# Side-chain swaps in a nanobody against a DivIVA domain-containing protein

The target was a DivIVA domain-containing protein from Streptosporangiaceae.

Target sequence: MRDRHLVDDVNEPASRYAFDVVMRGYDRHLVHDLLQRVEKTLTGTANELERITPDAIRMAKLKVAFRGYHRSQVDAALLDCVRRLEKA

Starting nanobody, numbered sequentially along the chain: QVQLVESGGGLVQPGGSLRLSCAASGSISNIIVVGWYRQAPGEQRESVASMWFDGATQYADSVKGRFTISRDNAKNTVALQMNSLKPEDTAVYYCHAKLYEDDVEVDYWGQGTQVTVSS

Here is the predicted structure of the unmutated complex.
Amino acid sequence: MRDRHLVDDVNEPASRYAFDVVMRGYDRHLVHDLLQRVEKTLTGTANELERITPDAIRMAKLKVAFRGYHRSQVDAALLDCVRRLEKA
Amino acid sequence: QVQLVESGGGLVQPGGSLRLSCAASGSISNIIVVGWYRQAPGEQRESVASMWFDGATQYADSVKGRFTISRDNAKNTVALQMNSLKPEDTAVYYCHAKLYEDDVEVDYWGQGTQVTVSS
């Protein structure tokens, strides 16, 4: 059994963060899913396996793709995510 | 197209151990998360354990300290070591993988393997 959904659903979480696509940036799918876990955790909609902590974000090892998100921009967004989670 | 096949289920006494394995048939790349879920008769499917793309693991509170998820690098398999089993762990256990293909995320589920913990 398989379920599918579009990865590029507009404005979530892309509406809070925007990244340039560059050569040798972070894998866009992994960044998108990581940010979704943050938002689900903040809104209380994450299941036990989706919840994410500030330390998990700090330790995350995103793959680099031939075309991916600008690494400095993603790093800044992830730091913001850590701060948001620590205030919650 | 990926197919997930679980193995290792069976009947075991309380306090015993079992090791479940999930083998993927087909090429697997672009993993977001792999894991295990379980469902007892008349109950909703519940989460058990996950391993994310970077190796980070998470466990349901009911199994922490007793269950360990691992990945076999050589065989492209995911395992669940279950120790100190209780009657409450009786369920069908399903392997799960969330992958991405192009711009689409896809969830794959195995057919399940029965685990029965009984005196």

All structures and binding effects described here came from computation rather than experiment.

## W52E

The CDR2 swap W52E was expected to reduce affinity sharply. The tryptophan had rested against target R37 and hydrogen-bonded to the backbone of target L49, whereas the variant could not be placed reliably. Glutamate might seem a good partner for arginine, but it probably could not replace the broad ring and its hydrogen-bond donor.

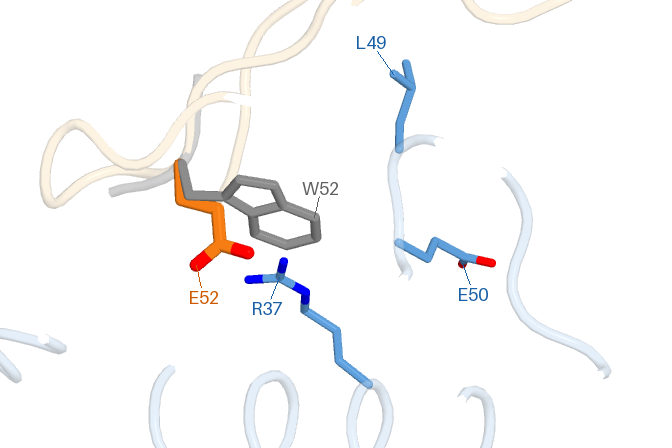
W52E laid onto the parent's pose near target R37, L49 and E50, with the old side chain gray, the new one orange and target residues blue. In every panel, a dashed line is a polar contact in that particular model; the text counts only contacts that most of the models share.

## I32V

With I32V in CDR1, predicted affinity stayed about the same. Valine lay against target D33 as isoleucine had, suggesting that the extra carbon was dispensable, while a few CDR3 hydrogen bonds changed partners. The swap was not kept.

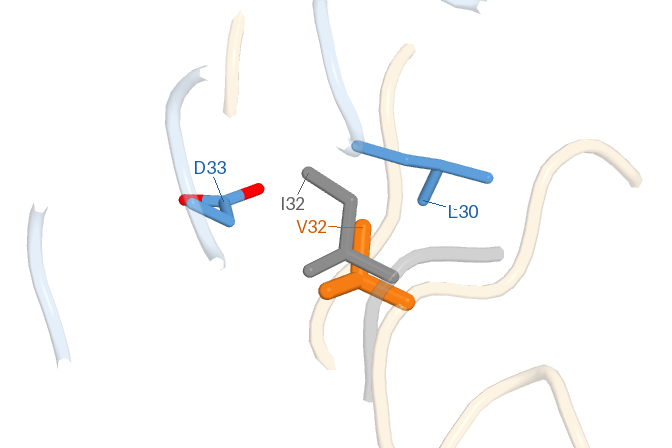
I32V with target L30 and D33.

## S50F

S50F, in CDR2, was predicted to be very damaging. The small serine had sat against target L49, and no dependable binding mode emerged with phenylalanine. Binder Y37, S47, W52 and Q58 also surrounded that leucine, so there was probably no room for a ring.

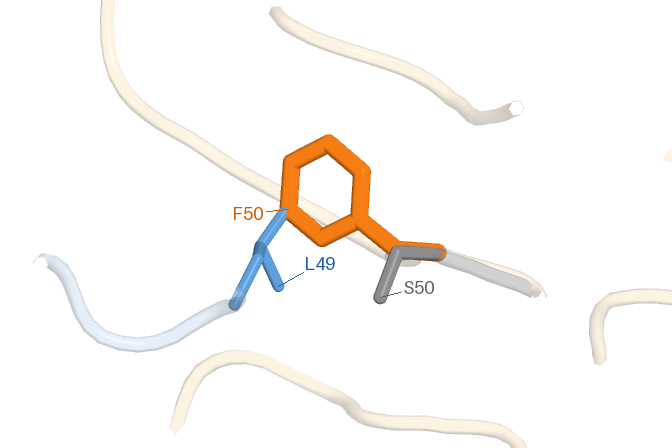
S50F laid onto the parent's pose beside target L49.

## D102Y

The modelled interface deteriorated severely with D102Y in CDR3. The aspartate had hydrogen-bonded to target H29 through its backbone, which tyrosine also has, yet the variant's position on the target became uncertain. The contacts did not explain this, though an effect on loop shape was possible.

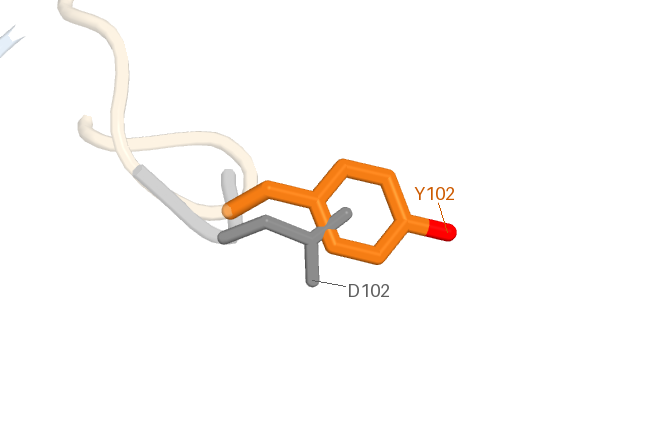
D102Y laid onto the parent's pose, with no target residue close enough to be drawn.

## Y59L

The CDR2 swap Y59L was expected to reduce affinity. Tyrosine had only grazed target L49, but the leucine variant lacked a reliable placement. The ring may have mattered more for supporting the nanobody's own surface than for touching the target.

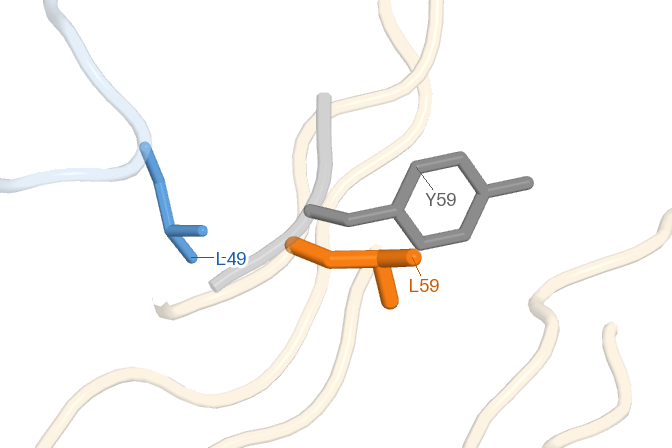
Y59L beside target L49.

## Q58N

Q58N, also in CDR2, was predicted to be advantageous. Asparagine kept glutamine's contact with target L49 and its hydrogen bond to the R51 backbone, and added one to the E48 backbone. Binder S50 gained a bond to the L49 backbone and W52 met target E50, although binder Q1 lost its bond to target R2. The shorter amide apparently let this target loop nestle closer. This variant became the parent.

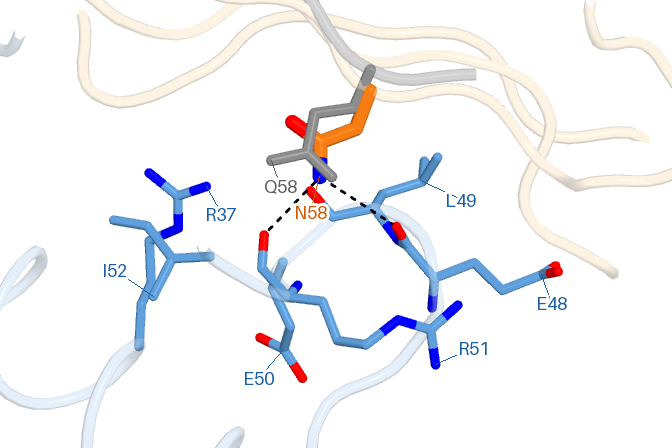
Q58N with target R37 and the stretch from E48 to I52.

## N58G, Y59L and V104I

Combining N58G and Y59L in CDR2 with V104I in CDR3 was expected to reduce affinity greatly. No trustworthy complex emerged. Glycine removed the amide that had bonded to the backbone of target E48 and R51, and Y59L had already fared poorly alone. V104 had only brushed target R4, H5 and L6. The blame could not be divided among the swaps.

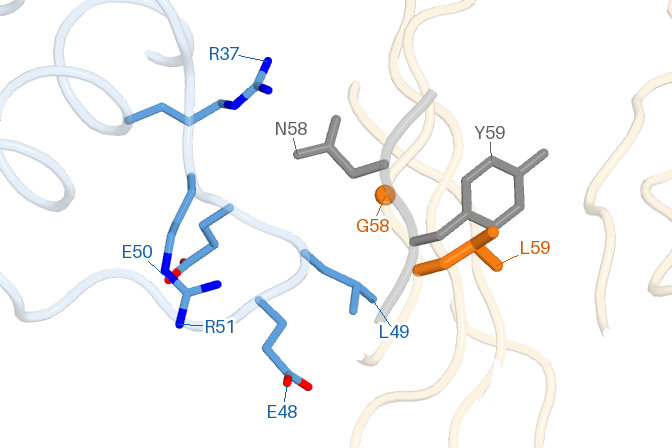
N58G and Y59L with target R37, E48, L49, E50 and R51.

## D54N

For D54N in CDR2, the prediction was highly damaging. Aspartate had leaned on target K61 and hydrogen-bonded to its backbone, while the asparagine variant found no settled position. In this parent, the negative charge may have helped hold CDR2 near the lysine.

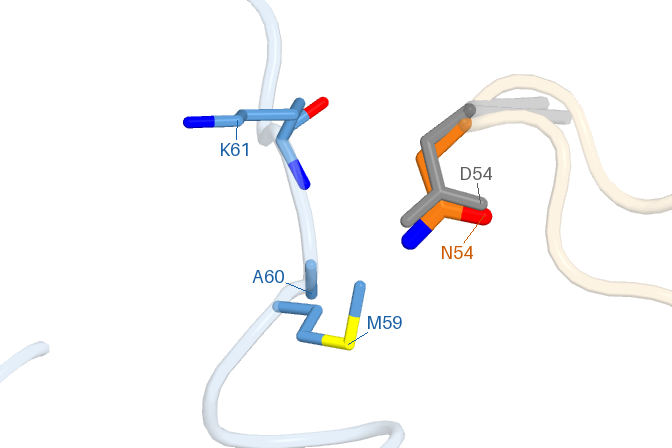
D54N laid onto the parent's pose near target M59, A60 and K61.

## S29Q, Y100R and Y108T

The modelled interface deteriorated markedly under S29Q in CDR1 with Y100R and Y108T in CDR3. Q29 gained a backbone hydrogen bond to target K63. R100 stayed against target H29 and formed a salt bridge with D33, but gave up tyrosine's contacts with D27, and T108 lost hold of target R2.

The nanobody also shifted, pulling binder I32 off target D33 and moving binder D54 from target K61 to R37 and A60. The new salt bridges apparently did not compensate, although no swap could be singled out. The parent stayed.

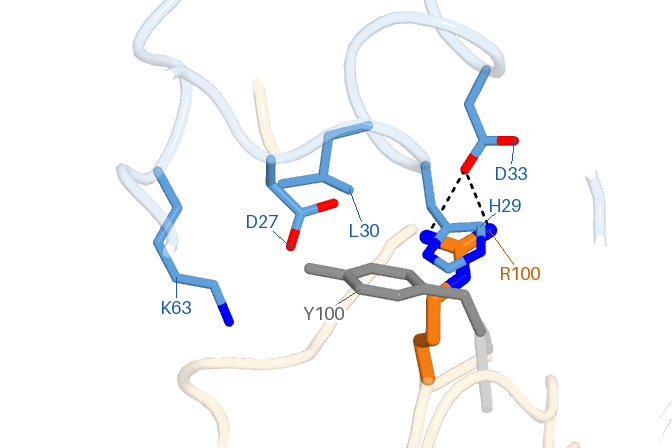
Y100R with target D27, H29, L30, D33 and K63.

## S29E, F53L and Y100F

S29E, F53L and Y100F, one in each CDR, were together predicted to be very damaging. The variant could not be positioned with confidence. S29 had only skimmed target K63, F53 had covered target L30 and L62, and Y100 had lain on target D27 and H29 while hydrogen-bonding to D27. Losing the ring at 53 or the hydroxyl at 100 could have mattered, but neither was tested alone.

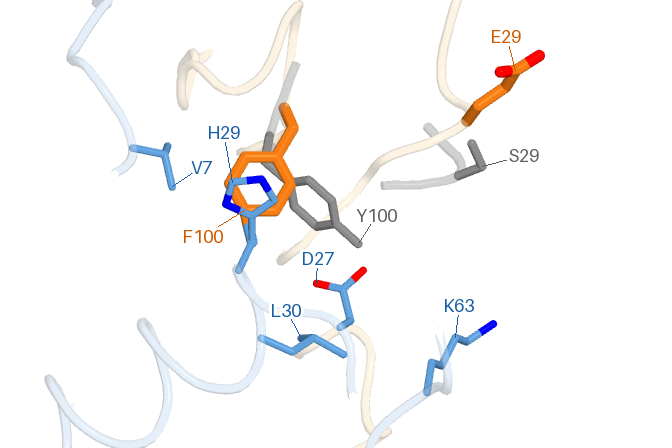
Y100F and S29E with target V7, D27, H29, L30 and K63.

## E101Q

A large drop in affinity was expected from E101Q in CDR3. The glutamate had no lasting target contact, yet neutralizing it left the complex poorly defined. Attraction to nearby target R2 was a possible reason, though the parent's contacts did not establish it.

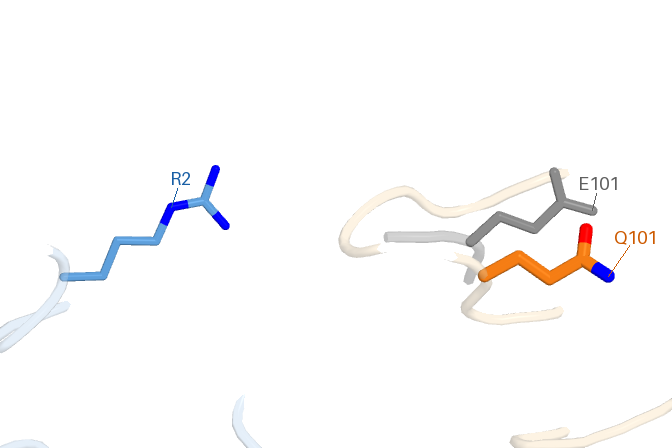
E101Q near target R2.

## S50V

With S50V in CDR2, the modelled interface deteriorated badly. In this parent, serine both touched target L49 and hydrogen-bonded to its backbone, and valine gave no credible arrangement. Together with S50F, this suggested that the position needed a small polar residue, despite facing a leucine.

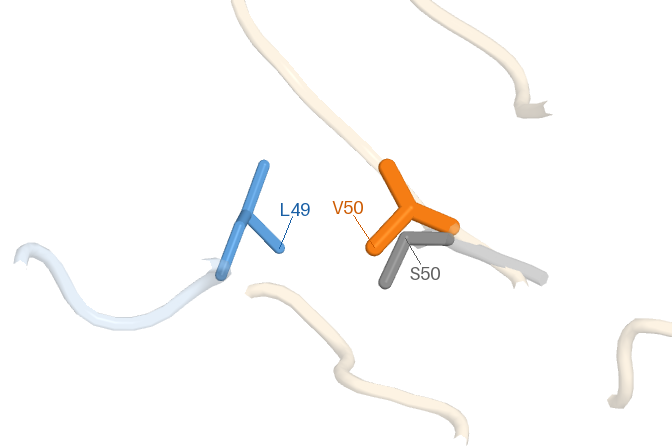
S50V beside target L49.

## D107N

The CDR3 swap D107N was expected to enhance affinity. Aspartate had paired backbone to backbone with target D3, but asparagine showed no persistent contact, and binder Y100 let go of target D27. The contacts therefore did not account for the gain, though removing a negative charge near D3 may have eased repulsion. D107N was carried forward with Q58N.

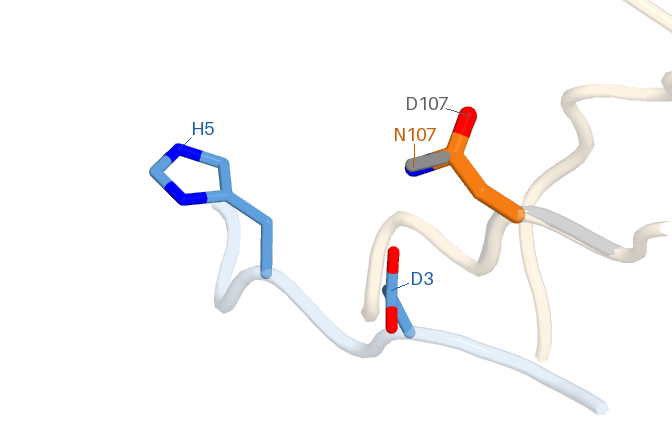
D107N with target D3 and H5.

## Y108W

Y108W in CDR3 was predicted to be tolerated, with affinity essentially unchanged. Tryptophan settled against target R2, where this parent's tyrosine had made no consistent contact. Aromatic rings often suit arginine, but the added contact brought no evident benefit, and the parent was retained.

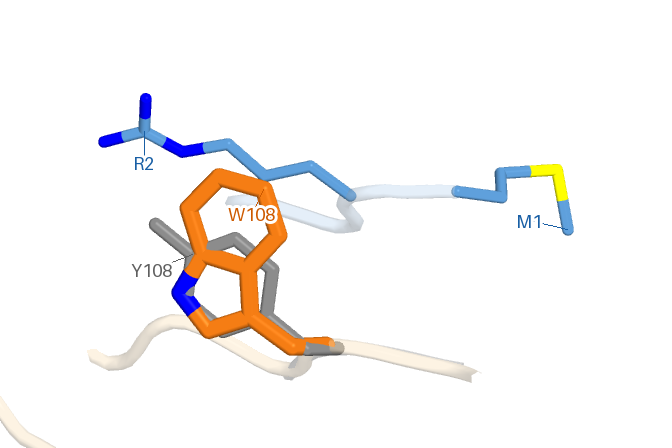
Y108W with target M1 and R2.

## V104F

Modelling indicated that V104F in CDR3 would reduce affinity. Valine had just reached target H5, whereas phenylalanine spread over R4, H5 and L6. Meanwhile, the hydrogen bond to target H29 passed from binder D103 to the backbone of D102. The ring may have disturbed the loop enough to outweigh its extra contact.

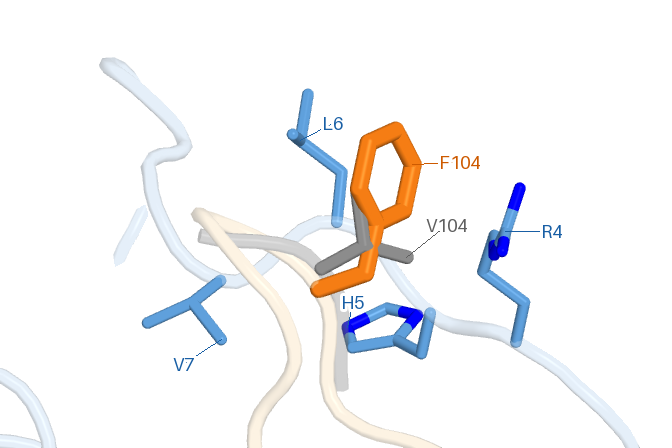
V104F with target R4, H5, L6 and V7.

## I32V, F53Y and D54N

The modelled interface improved with I32V in CDR1 plus F53Y and D54N in CDR2. V32 touched target L30 as well as D33. Y53 preserved the ring's contacts with target L30 and L62 and added a hydrogen bond to the A60 backbone. N54 left target K61 and bonded to the backbone of M59 and A60.

In earlier parents, I32V alone had been neutral and D54N alone highly damaging in the predictions. The new hydroxyl and amide may have worked together on the same stretch of backbone, but F53Y was never isolated, so the credit belonged to the combination. All three swaps entered the parent.

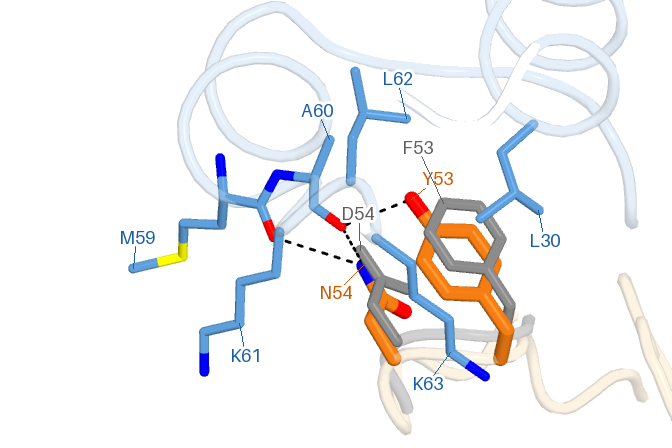
F53Y and D54N with target L30 and the stretch from M59 to K63.

## N30W, Y53W and D103Y

N30W in CDR1, Y53W in CDR2 and D103Y in CDR3 were jointly expected to reduce affinity steeply. The variant had no well-defined placement. N30 had made no stable contact, but Y53W removed the hydroxyl beside target A60. D103 had paired with the backbone of target V7, hydrogen-bonded to H29 and formed a salt bridge with R28, which tyrosine could not do. Either loss, or the added bulk, could have been responsible.

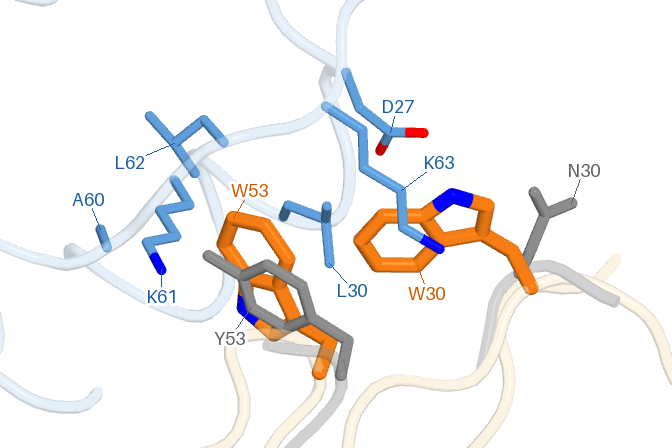
Y53W and N30W laid onto the parent's pose near target D27, L30 and A60 to K63.

## V32I, Y100D and Y108D

V32I in CDR1 with Y100D and Y108D in CDR3 was predicted to be severely damaging. No convincing complex remained. Y100 had rested on target V7 and H29, and Y108 on target R2. V32 had touched target L30 and D33, but isoleucine and valine had been interchangeable earlier. Trading rings for more negative charge in an already acidic loop was thus the likelier, though unproven, cause.

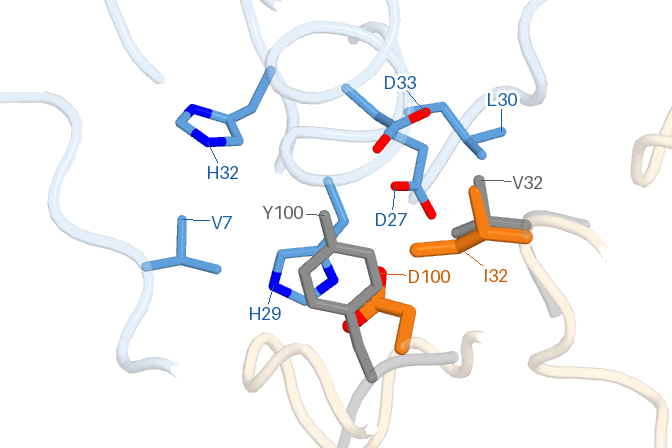
Y100D and V32I laid onto the parent's pose near target V7, D27, H29, L30, H32 and D33.

## The final design

The best design carried I32V, F53Y, D54N, Q58N and D107N. Its interface was modelled with confidence, and its predicted binding was far better than that of the starting nanobody.

Final sequence: QVQLVESGGGLVQPGGSLRLSCAASGSISNIVVVGWYRQAPGEQRESVASMWYNGATNYADSVKGRFTISRDNAKNTVALQMNSLKPEDTAVYYCHAKLYEDDVEVNYWGQGTQVTVSS

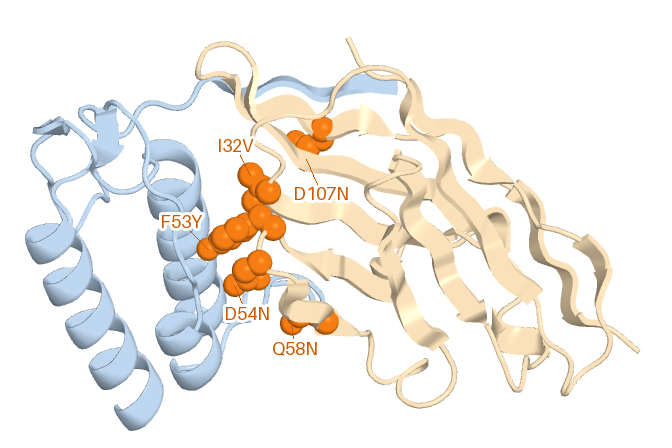
The final complex, with the target pale blue, the binder pale orange and the side chains that differ from the start as orange spheres.

## What the predictions favored

Around target L49, the predictions favored a snug site lined by binder Y37, S47, S50, W52 and N58. This called for a small polar residue at 50, tryptophan rather than an acid at 52 and a short amide at 58, all bonding to the target loop's backbone, with tyrosine retained at 59.

At target L30, L62 and the M59–A60 backbone, the preferred combination was valine at 32, an aromatic ring with a hydroxyl at 53 and asparagine at 54. That asparagine succeeded only in company.

Along the target's N-terminal strand and adjoining V7, the final design paired backbones through binder D103, E105, N107 and W109. The predictions preferred valine to a ring at 104 and a neutral amide to an acid at 107, and accepted tyrosine or tryptophan at 108. Binder Y100 covered target V7 and H29, while salt bridges joined binder K98, E101 and D103 to target D33, R2 and R28, respectively.

The changes to avoid were hydrophobic bulk at 50 or 104, neutralizing E101 and putting tyrosine at 102. Every variant that replaced Y100 also fared poorly, though always alongside other swaps. Overall, the predictions rewarded modest polar adjustments that kept the aromatic contacts and mostly bonded to the target's backbone.